# Side-chain swaps in a minibinder for a cupin protein

The target is Cupin 2 conserved barrel domain protein.

Target sequence: MKISKLDDMFKGWFVGNFDPTLLKTNDVEVAVKSYKKGDYEEAHFHKIATEITVIVSGKVKMNGQTYVAGDIIVIEPNESTDFEALEESVNVVVKHPGANDDKYLVES

Starting binder sequence: NNNAPVTRADARLVRSSVRMMMSETRRFARTSKRGNAKKDARTMMSAVRRKERELERAMRNGASRKVVMDMLSEAMGMFDHQMAR

The two are predicted to dock like this:
Amino acid sequence: MKISKLDDMFKGWFVGNFDPTLLKTNDVEVAVKSYKKGDYEEAHFHKIATEITVIVSGKVKMNGQTYVAGDIIVIEPNESTDFEALEESVNVVVKHPGANDDKYLVES
Amino acid sequence: NNNAPVTRADARLVRSSVRMMMSETRRFARTSKRGNAKKDARTMMSAVRRKERELERAMRNGASRKVVMDMLSEAMGMFDHQMAR
């Protein structure tokens, strides 16, 4: 049995092609992400990966809609999304597959 | 020849590549608007320094050019992947 700390993981990514990682793979990426109120990610999309976001705690806004604990959001390839933490929030993010250079910003 | 020993030029490329990753990590810490940017930069810097130590150890231990360049390529690919996330 090995013990690790989430705070040691880069941006909360603990499975995938990261360093450090608890399971190095290109098949999937998994993170637990913590956000402070007002944290914002600009609109982006992926060409290959499906991204699943589970809201564990807090309140977030994605594509103009508000989500709370227990909500699960699936973003398909080529679907654009932004993100804003409306309060202190914790999410689980799953991406399949783990694809290098797959994140594209939406120009405004 | 990828089985050849590491040359001085190869070692310079390794070291300059590591310095570039460190510089990019410091820039991320200065310019990111995310609340956790400093923690994330420290985690990335730690990862880059671990890769540096592994590369330097491999070169000291006489690893082949192919082994060292494969290690560098993997480190740079991981770095680019993480910075994009």

Every structure and outcome here is a computed prediction, and none was measured in a lab.

## Aspartate 40 to glutamine, methionine 44 to valine

What happens when the binder's second helix takes Gln40 and Val44 together? The variant ranks worse, so the start remains the working design. Asp40 and Met44 both rest on target Phe10, and Asp40 also hydrogen-bonds to the backbone of target Lys11. The variant cannot be placed reliably, and either swap could be responsible.

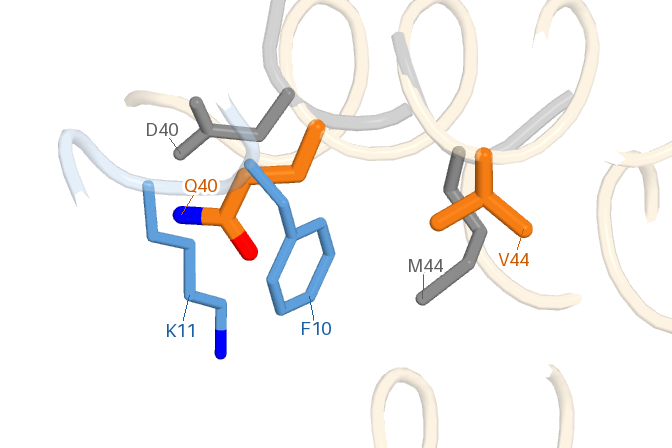
Aspartate 40 to glutamine and methionine 44 to valine, with old side chains gray, new ones orange, and target Phe10 and Lys11 blue. Each close-up shows one of several predicted models, with close polar atoms joined by dashes; some don't hold up in repeat predictions, and the text doesn't count them.

## Glutamine 82 to arginine

Does Arg82 suit the binder's third helix? It ranks worse. Gln82 lies against target Phe10, Phe18 and Asp19, hydrogen-bonding to the Asp19 backbone. Arginine's placement is uncertain, but a longer, charged side chain may fit poorly beside those rings.

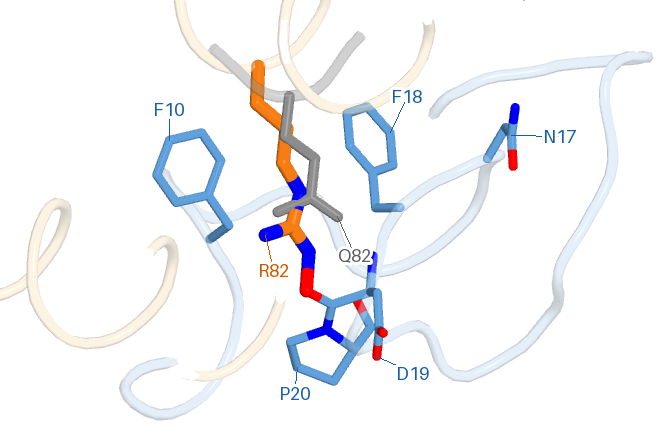
Glutamine 82 to arginine, with target Phe10, Phe18 and Asp19.

## Phenylalanine 28 to tyrosine

What does a hydroxyl add to Phe28, in the binder's first helix? The ranking hardly moves, and Phe28 stays. Phenylalanine leans on target Lys11, which tyrosine only grazes, while binder Arg34 gains packing against target Glu41.

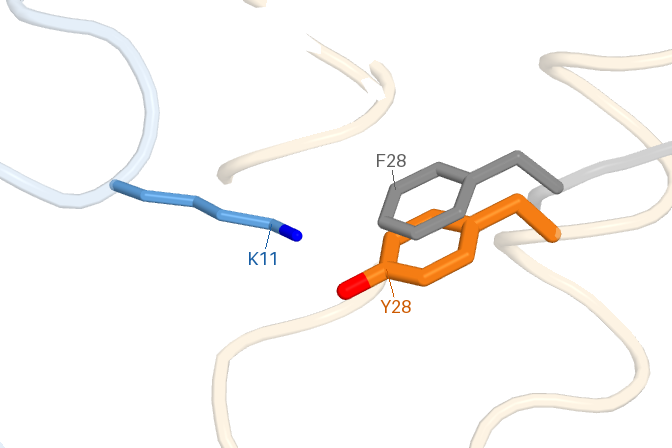
Phenylalanine 28 to tyrosine, with target Lys11.

## Methionine 44 to phenylalanine

How does the second helix fare with Phe44? This trial ranks worse. Met44 meets target Phe10, and the prediction gives no dependable position for its replacement. Flexible, unbranched methionine may settle against that ring more easily than a rigid side chain can.

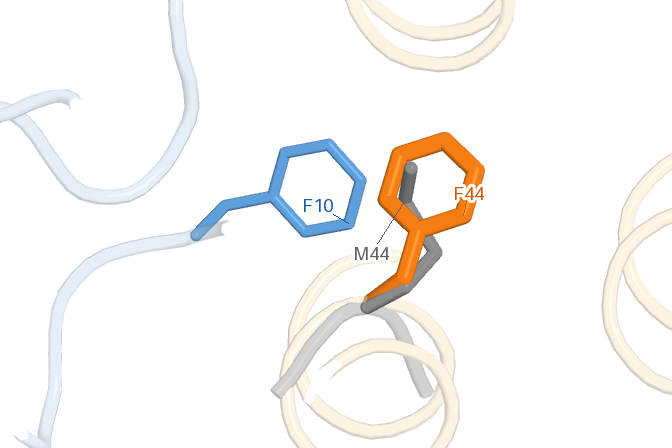
Methionine 44 to phenylalanine, with target Phe10.

## Arginine 85 to aspartate

What if Asp85 reverses the side-chain charge at the binder's C-terminus? The variant ranks better and becomes the working design. Arg85 touches target Trp13 and Phe18 and forms a salt bridge with Glu29, but sits near the target's positive Lys95. Asp85 keeps a backbone hydrogen bond to target Lys11, hydrogen-bonds to Trp13 and pairs with Lys33. These new partners, along with relief from repulsion, plausibly outweigh the contacts given up.

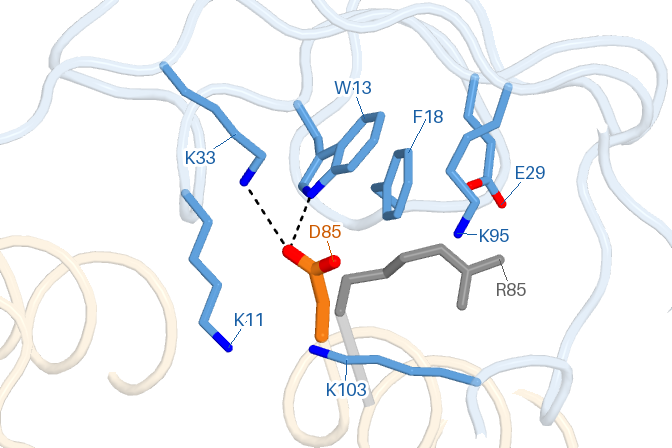
Arginine 85 to aspartate, with target Lys11, Trp13, Glu29, Lys33 and Lys95.

## Methionine 44 to phenylalanine, methionine 78 to glutamine

How does binder Phe44 do alongside Gln78 in the third helix? Together they rank worse. Met44 contacts target Phe10, Met78 spans target Asn17, Phe18, Asp19 and Lys24, and the new contacts are unresolved. Phe44 has already done poorly alone, so this trial says little about Gln78.

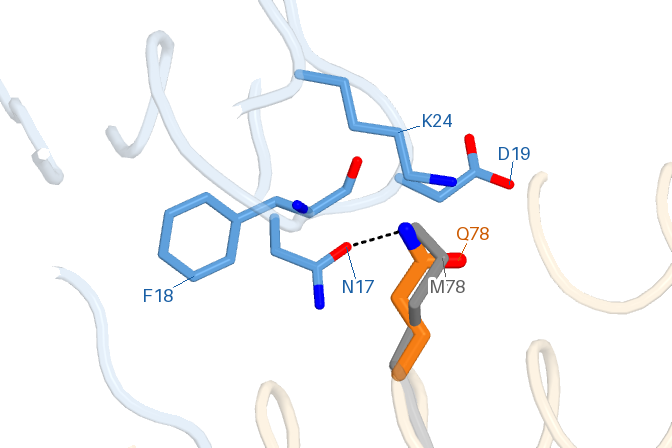
Methionine 78 to glutamine, with target Asn17, Phe18, Asp19 and Lys24.

## Aspartate 40 to alanine, histidine 81 to asparagine

What comes of two smaller side chains, Ala40 in the second helix and Asn81 in the third? The design ranks far worse and has no trustworthy docked arrangement. Alanine cannot make a side-chain hydrogen bond to the target Lys11 backbone, Asp40's partner. Asparagine lacks the ring of His81, which rests on target Phe18 and Asn100 and hydrogen-bonds to Glu29. Either loss may matter, but the trial cannot separate them.

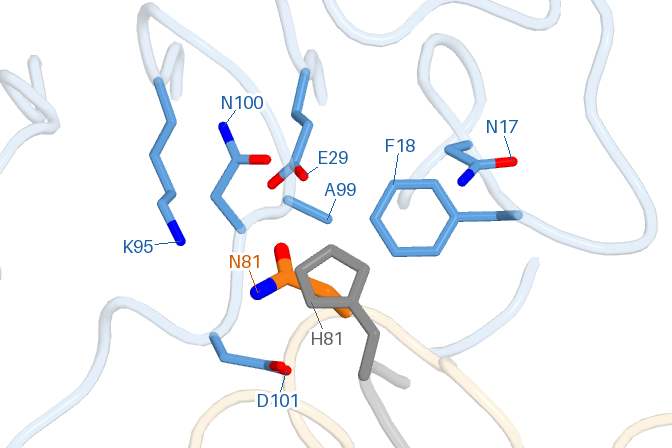
Histidine 81 to asparagine, with target Phe18, Glu29 and Asn100.

## Lysine 39 to tryptophan

Is there a place for Trp39 on the binder's second helix? The swap ranks worse. In the working design, Lys39 hydrogen-bonds to the backbone of target Met9. Where tryptophan would sit is unclear, though its bulky ring may be awkward in a spot occupied by slender lysine.

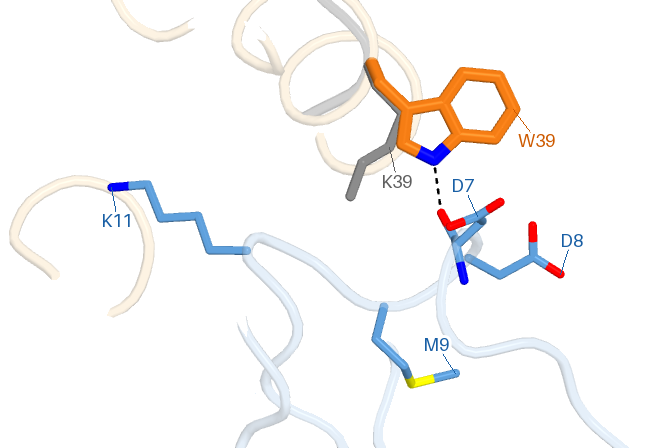
Lysine 39 to tryptophan, with target Asp7, Asp8, Met9 and Lys11.

## Arginine 34 to tyrosine

Does Tyr34 make a difference in the loop between the binder's first two helices? It ranks about level, so Arg34 stays. Arginine forms a salt bridge with target Glu41 but lies near the like charges of Lys11 and Lys33. Tyrosine simply rests against Glu41, while binder Asp85 loses its contacts with target Lys11 and Lys33. Reduced repulsion and lost contacts may cancel out.

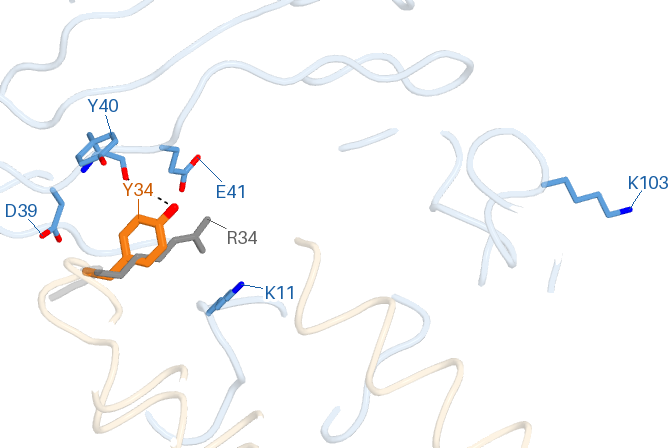
Arginine 34 to tyrosine, with target Lys11, Asp39 and Glu41.

## Asparagine 36 to leucine

What about nonpolar Leu36 in the same loop? The ranking is essentially unchanged, and the swap is not carried forward. Asn36 hydrogen-bonds to the backbone of target Ser34, whereas leucine finds no lasting partner. That bond may be dispensable, or offset by new ones from binder Lys39 and His81 to target Asp7 and Asn100, respectively.

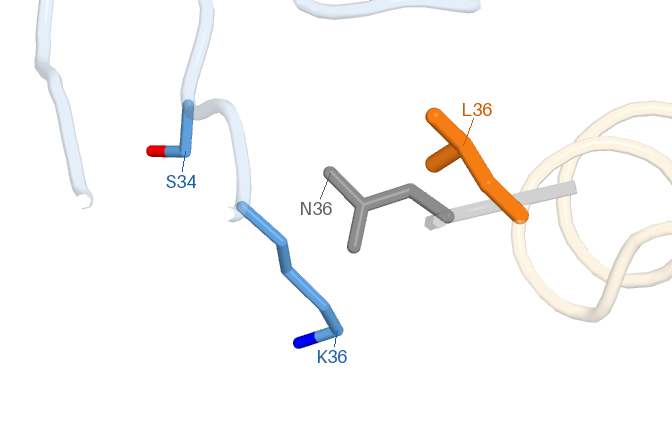
Asparagine 36 to leucine, with target Ser34 and Lys36.

## Phenylalanine 28 to aspartate, lysine 39 to tyrosine

How do Asp28 in the first helix and Tyr39 in the second work as a pair? They rank far worse. The swaps remove the ring that meets target Lys11 and the amine that reaches the target Met9 backbone, and no reliable complex emerges. Lost packing at 28, aromatic bulk at 39 or both could be the cause.

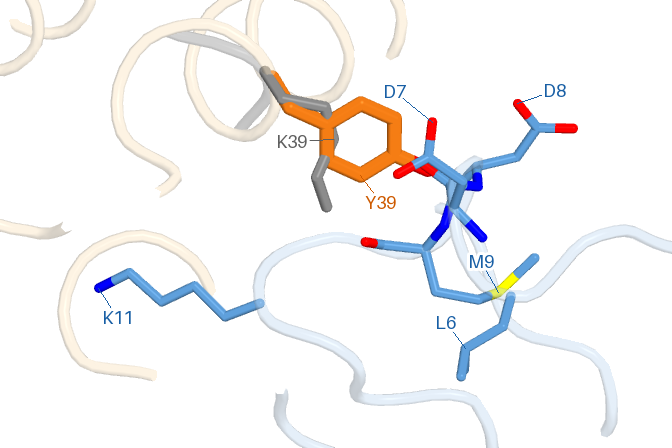
Lysine 39 to tyrosine, with the variant laid onto the earlier design's pose beside target Asp7, Asp8, Met9 and Lys11.

## Asparagine 36 to serine

Can small, polar Ser36 stand in for asparagine in the binder's loop? It ranks worse, and its placement is uncertain. Leucine gives up the hydrogen bond to target Ser34 at no evident cost, so the contacts do not explain this result.

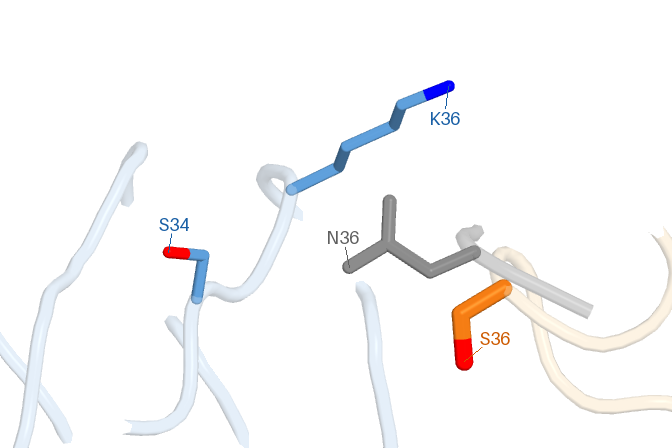
Asparagine 36 to serine, with target Ser34 and Lys36.

## Histidine 81 to arginine

What does Arg81 do for the third helix? The variant ranks worse and cannot be positioned with confidence. Arginine could in principle pair with target Glu29, but His81 already hydrogen-bonds there while fitting against target Phe18 and Asn100. The compact, polar ring may be hard to replace.

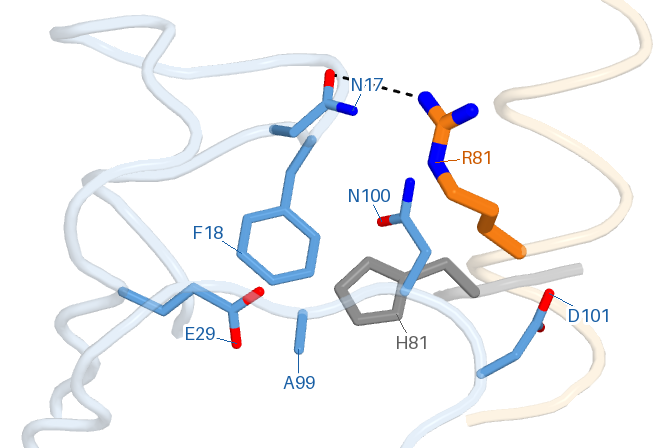
Histidine 81 to arginine, with target Phe18, Glu29 and Asn100.

## Serine 46 to arginine

And if arginine goes to position 46, in the second helix? This swap ranks better and joins the working design. Ser46 has no steady contact with the target, and Arg46 just brushes target Asp8, while binder Lys51 loses its salt bridge to target Asp19. Attraction to the acidic Asp8 may help, although so faint a contact is a thin explanation.

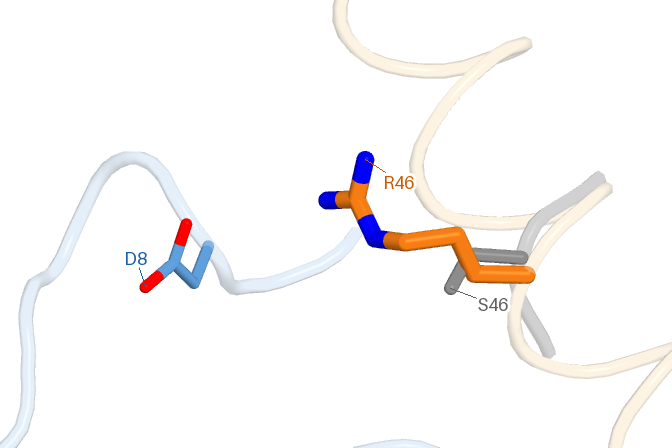
Serine 46 to arginine, with target Asp8.

## Methionine 78 to glutamine

How does binder Gln78 fare with Met44 left in place? It ranks better and is kept. Methionine's broad contact with target Asn17, Phe18, Asp19 and Lys24 narrows to packing and a hydrogen bond with Asn17. Elsewhere, binder Phe28 reaches target Phe10, and binder Lys51 regains its salt bridge to target Asp19.

An amide may suit this largely polar patch. The earlier pairing probably suffered from Phe44, although Arg46 has also been added since.

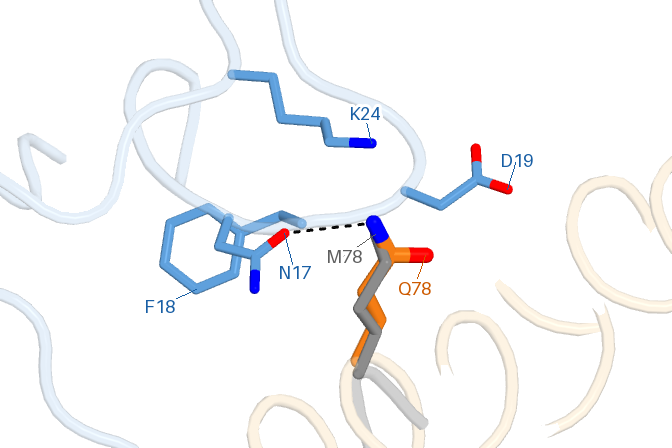
Methionine 78 to glutamine, with target Asn17, Phe18, Asp19 and Lys24.

## Arginine 34 to methionine, threonine 43 to valine

What follows from two nonpolar swaps, Met34 in the loop and Val43 in the second helix? The pair ranks better, and both are carried forward. Met34 lies against target Tyr35 and Asp39, giving up arginine's salt bridge to Glu41 and its closeness to the target's positive Lys11, Lys33 and Lys103. Val43 keeps threonine's contacts with target Met9, Phe10 and Pro20 and adds Asp8, while binder Lys39 loses its hydrogen bond to target Met9.

Less repulsion at 34 and a closer hydrophobic match at 43 are both plausible reasons, but neither swap is tested alone.

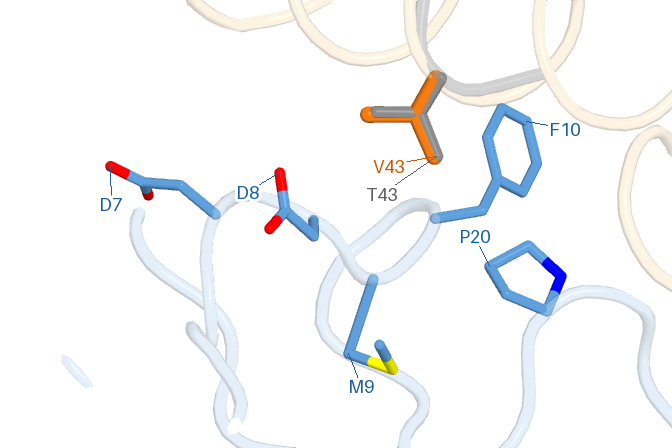
Threonine 43 to valine, with target Asp8, Met9, Phe10 and Pro20.

## The resulting design and what the predictions favor

The best design of the series carries Met34, Val43, Arg46, Gln78 and Asp85. It ranks far better than the start, and its interface is predicted with confidence.

Final binder sequence: NNNAPVTRADARLVRSSVRMMMSETRRFARTSKMGNAKKDARVMMRAVRRKERELERAMRNGASRKVVMDMLSEAMGQFDHQMAD

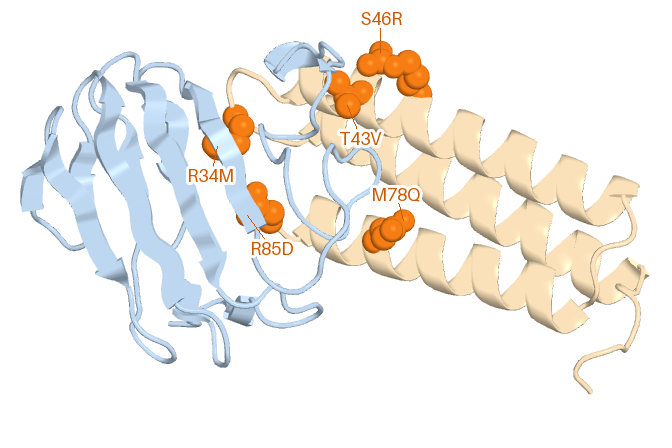
The whole final complex, with the target pale blue, the binder pale orange and the side chains that differ from the start as orange spheres.

The predictions favor a binder that covers target Phe10 and Phe18 while hydrogen-bonding to the groups around them. On the nonpolar side, that means an aromatic ring at binder position 28, compact valine at 43 and flexible methionine at 44, all against Phe10. Binder Asp40 and Gln82 combine packing with bonds to the target backbone at Lys11 and Asp19, respectively. Beside target Phe18, the ring of binder His81 bonds to target Glu29, and the amide of binder Gln78 to target Asn17.

Around this center, the favored charges complement their neighbors. Binder Arg46 and Arg50 pair with target Asp8 and Asp19 in the final model, and binder Glu74 and Asp85 with target Lys24 and Lys33. Binder position 34, near several target lysines, appears not to need a charge, though Met34 and Val43 are supported only as a pair.

The predictions argue against arginine at binder positions 81 and 82, phenylalanine at 44, tryptophan at 39 and serine at 36. Every paired swap that removes Asp40 or Phe28 also ranks worse, so those residues are best changed cautiously and one at a time.